Mutating a minibinder against a Kre9/Knh1-like protein

The target is a yeast cell wall synthesis Kre9/Knh1-like N-terminal domain-containing protein from Agaricales.

Target sequence: MFNKIALVAAVLSPLVHALTLNTPASAVATEPLLVTWSTTPGDQPFSLELANSGSGEQIALANNVNPADESITVTLPNVSGGGFTLEAVNFGDNADVFATSAPFSISAPPS

Starting binder: SSEEIKEFLEEMMEKLEEAIEEVGDEDEEKAEKYRKLLDLAEQNRKFYAGGNGEQIEEYFEQKFEYISQ

The predicted pose of the binder on its target:
């Protein structure tokens, strides 16, 4: 009776969209950055963007990323400061955000 | 150069605006995908200061092609 368990959802499944972007520990403008994440089976290809809600910046980094790779190296744009996040969005639908990192800083490039 | 990438983005914005008009009311989901990409192109043009221009060009070309299929 009970399919309270419909609620099964509560028991078994709700985290299948658990793509989780790791927050970079060190990031330098114009240099390569290794981006890593954890993924679960069934996660979809995504695009990677650099965002800063304080400044309004949103800059494209990578496209059609295979989540099973669990990492990608991208070249950072020439931006620096705090408050940057990485965002993974559905490759086929940019309105569908899969993950956002915690905020991090980008250092100015060495002179 | 930053100027070359900003010019690329202006051209991409024009292509996106034309694609949105061509779709019209017939496929609102596709039109919305173009509009989101247009907004991102505007953001990249506004804020781009160098450093990853080839990545930007490839990003927008691939997205535009994908939506257009």

All structures and binding outcomes here are computational predictions, and none has been measured.

1. Changing the binder's glutamine 55 to proline and tyrosine 59 to methionine lowers computed binding. Both sit in the third helix. Pro55 gives up hydrogen bonds to the target backbone at Leu61 and Thr75, and Met59 lacks the hydroxyl to bond with target Glu49 and Asn94. The starting design remains the baseline, the best so far.

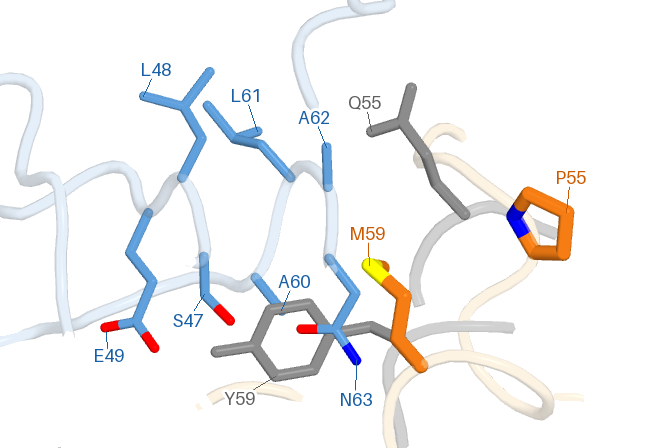
Tyrosine 59 to methionine and glutamine 55 to proline near target Glu49, Leu61 and Asn63, with old side chains gray, new ones orange and target residues blue. In every panel, a dashed line is a polar contact in that particular model; the text counts only contacts that most of the models share.

2. With asparagine 44 to serine and lysine 63 to asparagine, computed binding goes down sharply, and no reliable bound structure emerges. Asn44, in the second helix, bonded to the target backbone at Gln58 and Ala60, while Lys63, in the third, reached target Ser47, Phe91 and Asn94. The shorter replacements may not span those gaps.

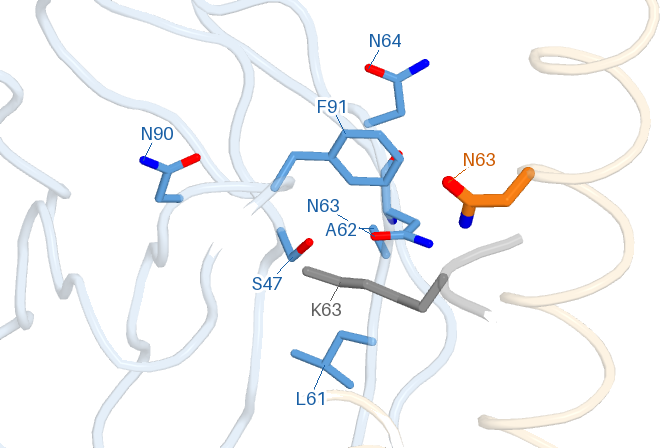
Lysine 63 to asparagine, overlaid on the earlier pose, near target Ser47 and Phe91.

3. Phenylalanine 47 to histidine plus phenylalanine 60 to methionine gives what is expected to be a much stronger binder. Phe47, in the second helix, lay against target Glu57. His47 instead meets target Ile59 and Val79 and hydrogen-bonds to the backbone of Asn78, suggesting that a polar ring suits this spot. Met60 makes no lasting contact, though the mutations' effects cannot be separated. Both enter the baseline.

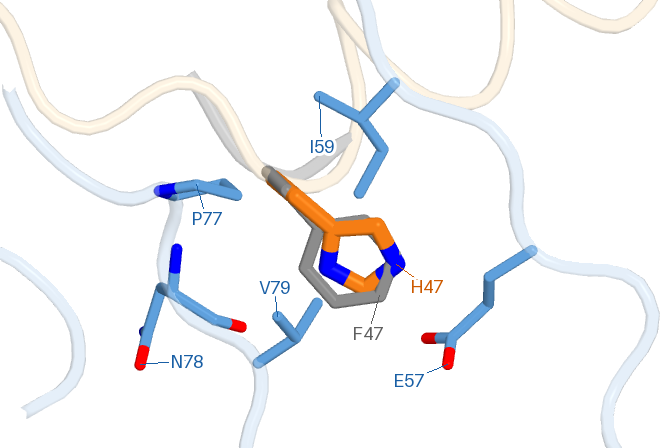
Phenylalanine 47 to histidine near target Ile59, Asn78 and Val79, with the old binder overlaid on the new pose.

4. Next come asparagine 44 to phenylalanine and glycine 50 to alanine, and computed binding drops steeply. The complex cannot be placed with confidence. A phenyl ring cannot copy Asn44's hydrogen bond to the backbone of target Ala60, and alanine may restrict the binder's loop where Gly50 grazed target Thr75.

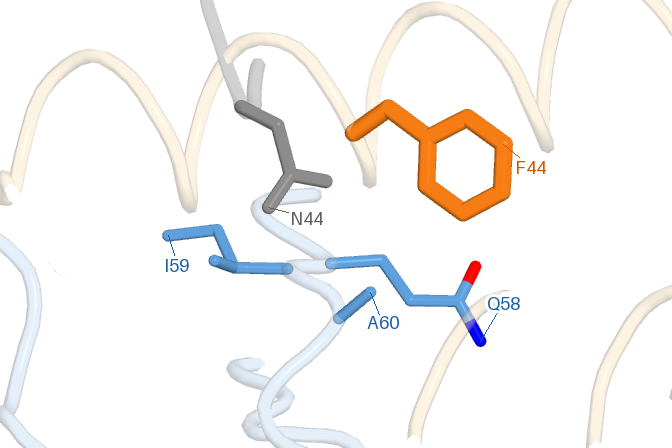
Asparagine 44 to phenylalanine, overlaid on the earlier pose, beside target Ile59 and Ala60.

5. The mutant with asparagine 44 to tyrosine and glutamine 55 to serine is expected to be a far weaker binder, with no dependable pose. Tyrosine can hydrogen-bond but may be too bulky beside target Ile59 and Ala60. Serine may fall short of the target Asn63 backbone, which Gln55 bonds to in this baseline.

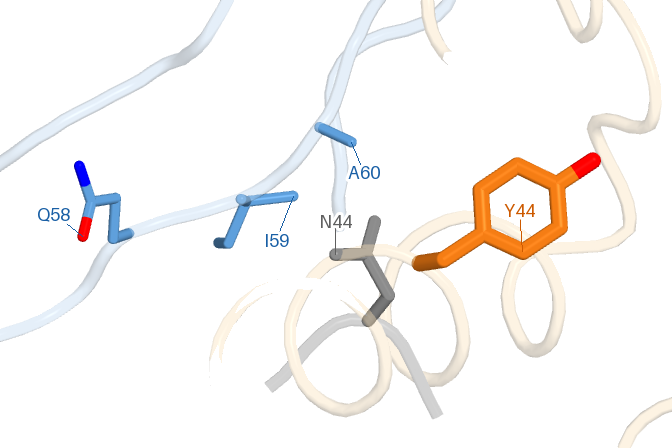
Asparagine 44 to tyrosine, superimposed on the earlier pose, beside target Gln58, Ile59 and Ala60.

6. Asparagine 44 to lysine and histidine 47 to methionine send computed binding far down. The binder's position becomes uncertain. Long, flexible side chains replace two compact polar ones at positions that bonded to target Ala60 and Asn78, so two anchors may be disturbed at once.

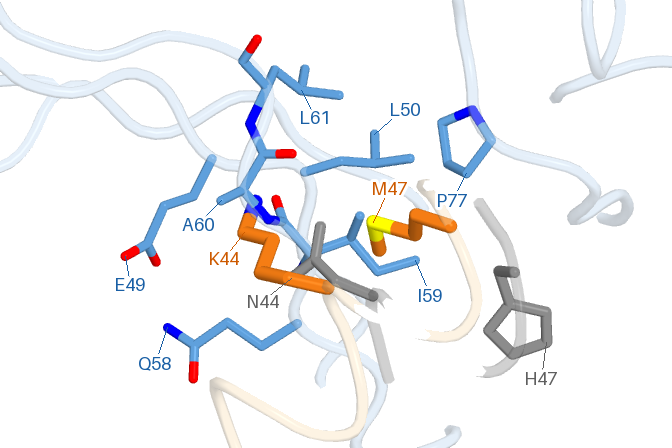
Asparagine 44 to lysine and histidine 47 to methionine, overlaid on the earlier pose, near target Ile59, Ala60 and Pro77.

7. Pairing asparagine 44 to methionine with glutamate 58 to tyrosine also causes a large fall in computed binding, leaving no credible pose. Glu58, in the third helix, only brushed target Asn63 and Asn64. Suspicion falls on losing Asn44's amide, since small, aromatic, charged and nonpolar replacements have all fared badly, although always alongside another mutation.

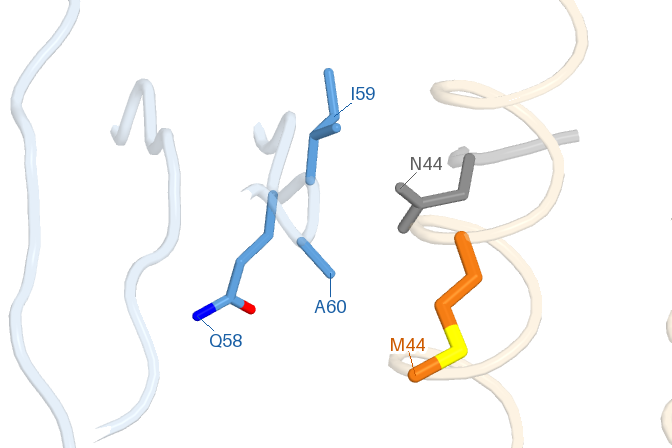
Asparagine 44 to methionine, superimposed on the earlier pose, near target Ile59 and Ala60.

8. With lysine 36 to arginine and leucine 40 to isoleucine, both in the second helix, computed binding goes up. Arg36 just reaches target Ala95, where lysine had no stable contact. Ile40 keeps leucine's contact with target Gln58 but not Ile59, and binder His47 gains a hydrogen bond to target Glu57. These small shifts do not clearly explain the gain. This mutant becomes the baseline.

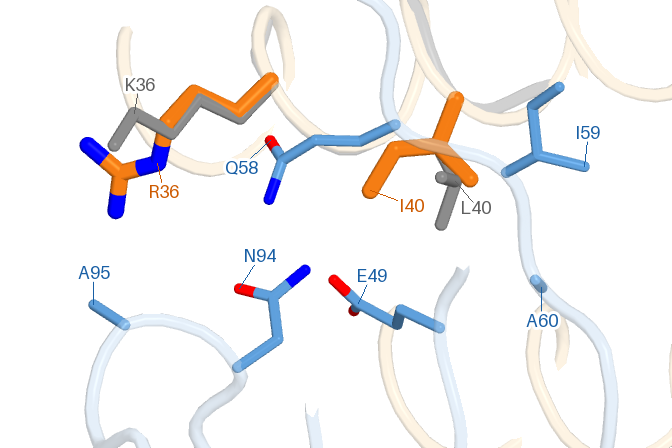
Leucine 40 to isoleucine and lysine 36 to arginine near target Gln58, Ile59 and Ala95.

9. Isoleucine 56 to valine with tyrosine 59 to proline is expected to make a much weaker binder, and no convincing complex forms. Ile56 hardly met the target, but Tyr59 lay across target Ser47, Glu49, Ala60 and Asn63 and bonded to Glu49 and Asn94. Proline removes that ring and probably distorts the helix.

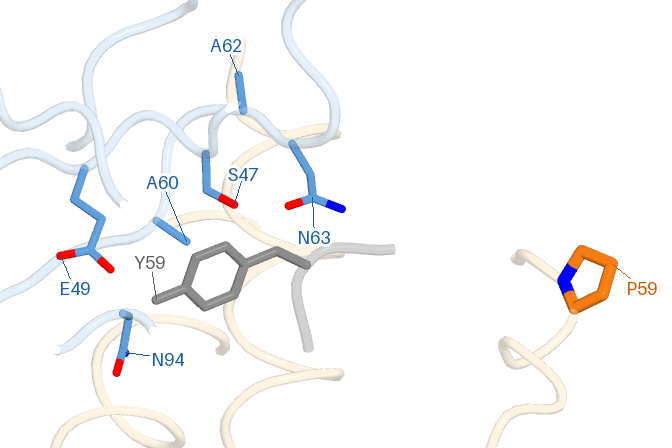
Tyrosine 59 to proline, overlaid on the earlier pose, near target Ser47, Glu49 and Asn94.

10. Returning histidine 47 to phenylalanine while changing glutamate 58 to asparagine cuts computed binding sharply. Phe47 keeps the main-chain bond with target Asn78 and rests on Ile59 and Val79, but histidine's other bonds, to target Glu57 and the Asn78 backbone, vanish. Binder Asn58 also loosens its contact with target Asn63. This supports a role for histidine's ring nitrogens without isolating it.

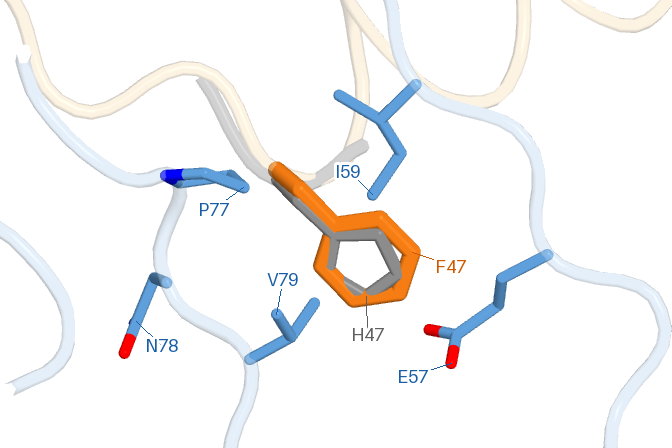
Histidine 47 to phenylalanine among target Glu57, Asn78 and Val79.

11. Computed binding goes down with isoleucine 40 to methionine and glutamate 58 to lysine. Met40 spreads beyond target Gln58 to Glu49, Ile59 and Ala60, and Lys58 trades packing against target Asn63 for a bond through its own main chain. The contacts offer no clear cause, and broader contact evidently does not guarantee a gain.

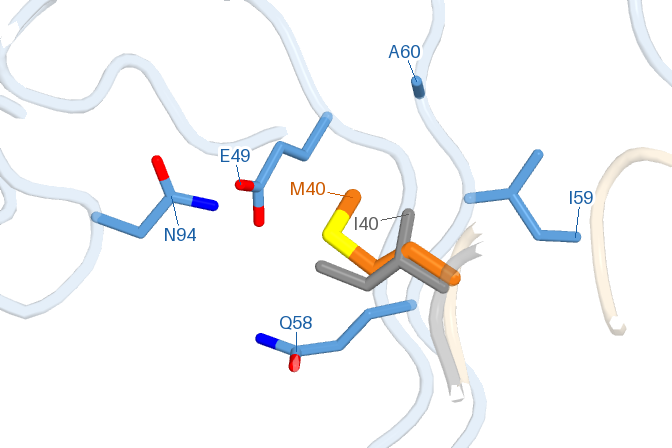
Isoleucine 40 to methionine near target Glu49, Gln58, Ile59 and Ala60.

12. Isoleucine 40 to glutamine and histidine 47 to methionine yield a mutant expected to be a far weaker binder. Its placement is unreliable. Glutamine puts a polar group where isoleucine rested on target Gln58, and methionine cannot reproduce histidine's side-chain hydrogen bonds around target Glu57 and Asn78. Either could contribute.

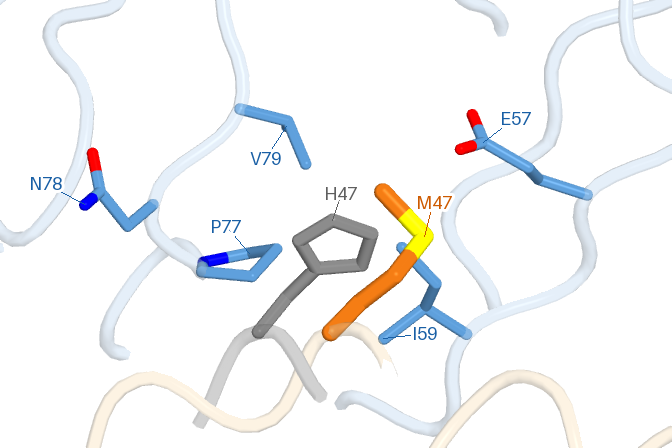
Histidine 47 to methionine near target Glu57, Asn78 and Val79.

13. After asparagine 52 to alanine and glutamate 58 to aspartate, computed binding falls a long way. From the binder's loop, Asn52 bonded to the target backbone at Leu61 and Thr75 and lay against Val74, whereas alanine merely rests on Thr75. The shorter Asp58 loses target Asn63, and binder Ile40 loses target Gln58, suggesting a wider loosening.

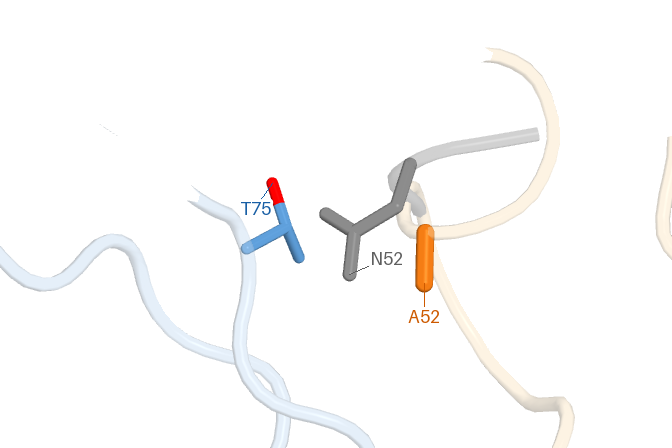
Asparagine 52 to alanine beside target Thr75, with the old binder overlaid on the new pose.

14. Glycine 50 to leucine plus tyrosine 66 to phenylalanine brings a large drop in computed binding. Leu50 still only skims target Thr75, while nearby binder Asn52 loses its hold on target Leu61 and Val74, perhaps because the loop shifts. Late in the third helix, the ring at 66 moves from target Gly92 and Asp93 to Phe91 and Gly92.

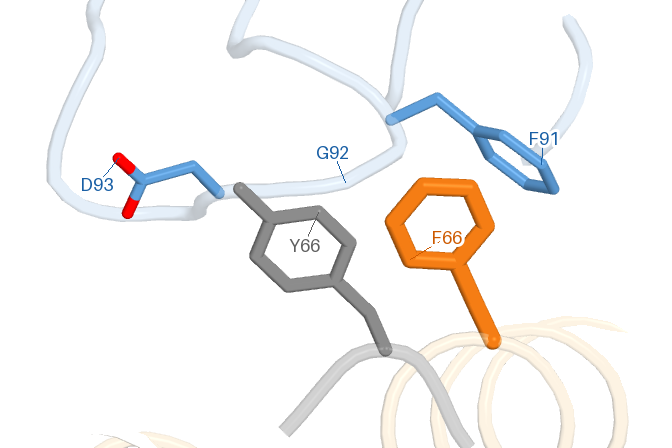
Tyrosine 66 to phenylalanine near target Phe91, Gly92 and Asp93.

15. Changing glutamine 55 to glutamate and isoleucine 56 to methionine is expected to give a much weaker binder. Met56 settles against target Ala60, but Glu55 leaves target Ala62 and only grazes Leu61. Binder Asn52 also loses both its bonds to the target backbone. The added charge or the longer neighbor may unsettle this corner.

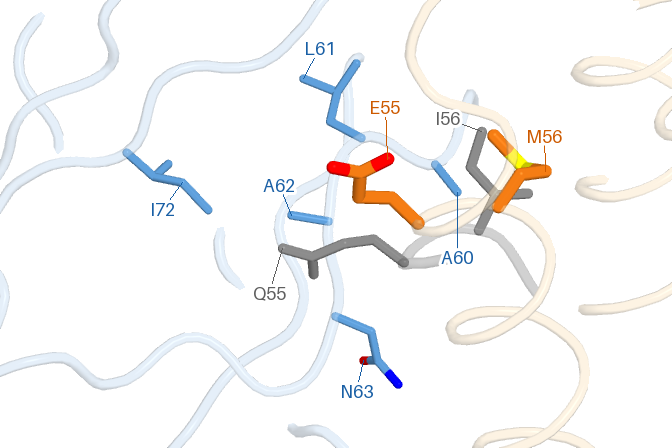
Glutamine 55 to glutamate and isoleucine 56 to methionine near target Ala60, Leu61 and Ala62.

16. Restoring methionine 60 to phenylalanine and changing lysine 63 to arginine raises computed binding. Phe60 rests on target Ala60, which methionine did not steadily reach. Arg63 keeps the bond to target Ser47 and lies against Phe91, a good partner for its flat guanidinium group. Binder Gln43 gains target Glu57 and Ile59, and binder Asn52 swaps its backbone bond from target Leu61 to Thr73. The added packing may outweigh losses such as His47's bond to target Glu57. Both mutations join the baseline.

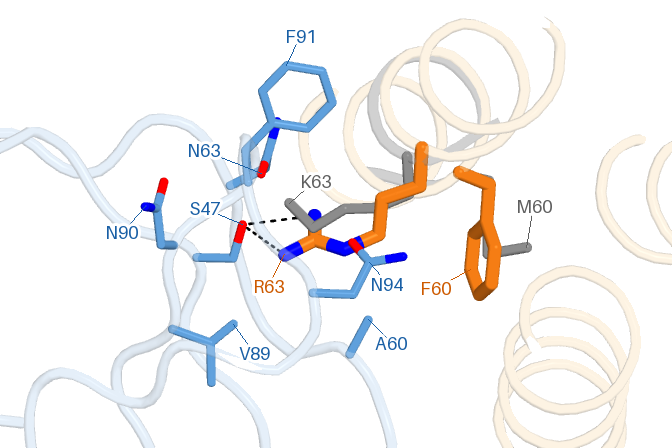
Lysine 63 to arginine and methionine 60 to phenylalanine near target Ser47, Ala60 and Phe91.

17. With isoleucine 40 to methionine and glycine 51 to phenylalanine, computed binding goes down heavily, and no trustworthy pose remains. Met40 was compatible with a defined complex in mutant 11, so the bulky ring is the likelier cause. It replaces a flexible loop glycine that just brushed target Thr75.

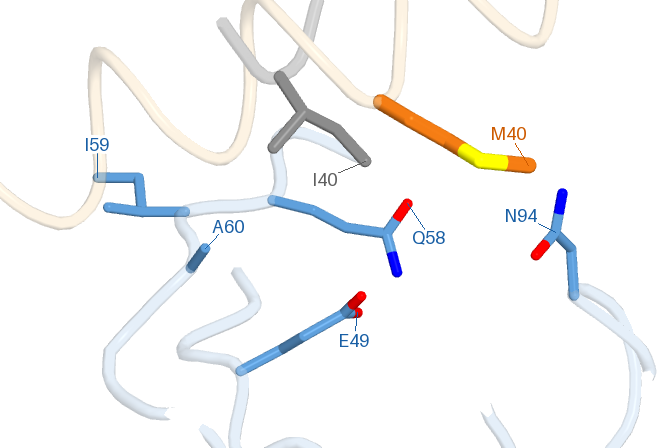
Isoleucine 40 to methionine, overlaid on the earlier pose, near target Gln58, Ile59 and Ala60.

The best design overall is mutant 16, which carries Arg36, Ile40, His47 and Arg63. Its interface is confidently modelled, and it is expected to be a much stronger binder than the starting design.

Final binder: SSEEIKEFLEEMMEKLEEAIEEVGDEDEEKAEKYRRLLDIAEQNRKHYAGGNGEQIEEYFEQRFEYISQ

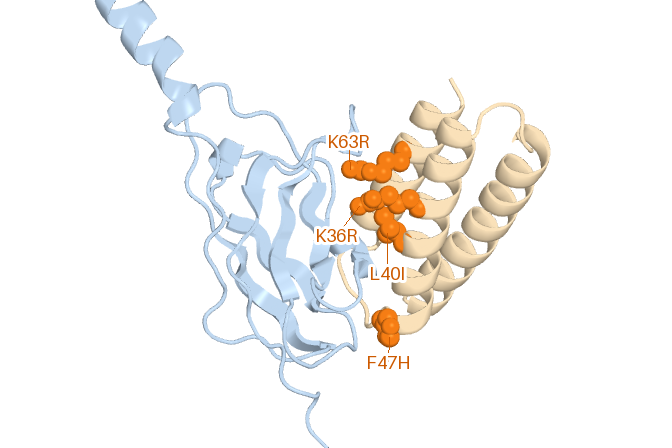
The final complex, with the target pale blue, the binder pale orange and side chains that differ from the start as orange spheres.

The predictions favor compact polar side chains that hydrogen-bond to the target's backbone: binder Asn44 at target Ala60, His47 at target Asn78, and Asn52 at target Thr73 and Thr75. Along the binder's third helix, they favor Gln55 and Glu58 against target Asn63, a tyrosine at 59 bonding to target Glu49, and a long basic residue at 63 reaching target Ser47 and Phe91. Binder Ile40, Phe60 and Tyr66 add packing against target Gln58, Ala60 and Phe91, respectively.

The predictions argue against replacing binder Asn44, putting nonpolar residues at 47 or 52, adding proline to the third helix, or enlarging the loop glycines at 50 and 51. Because mutations came in pairs, each single-position preference remains an inference.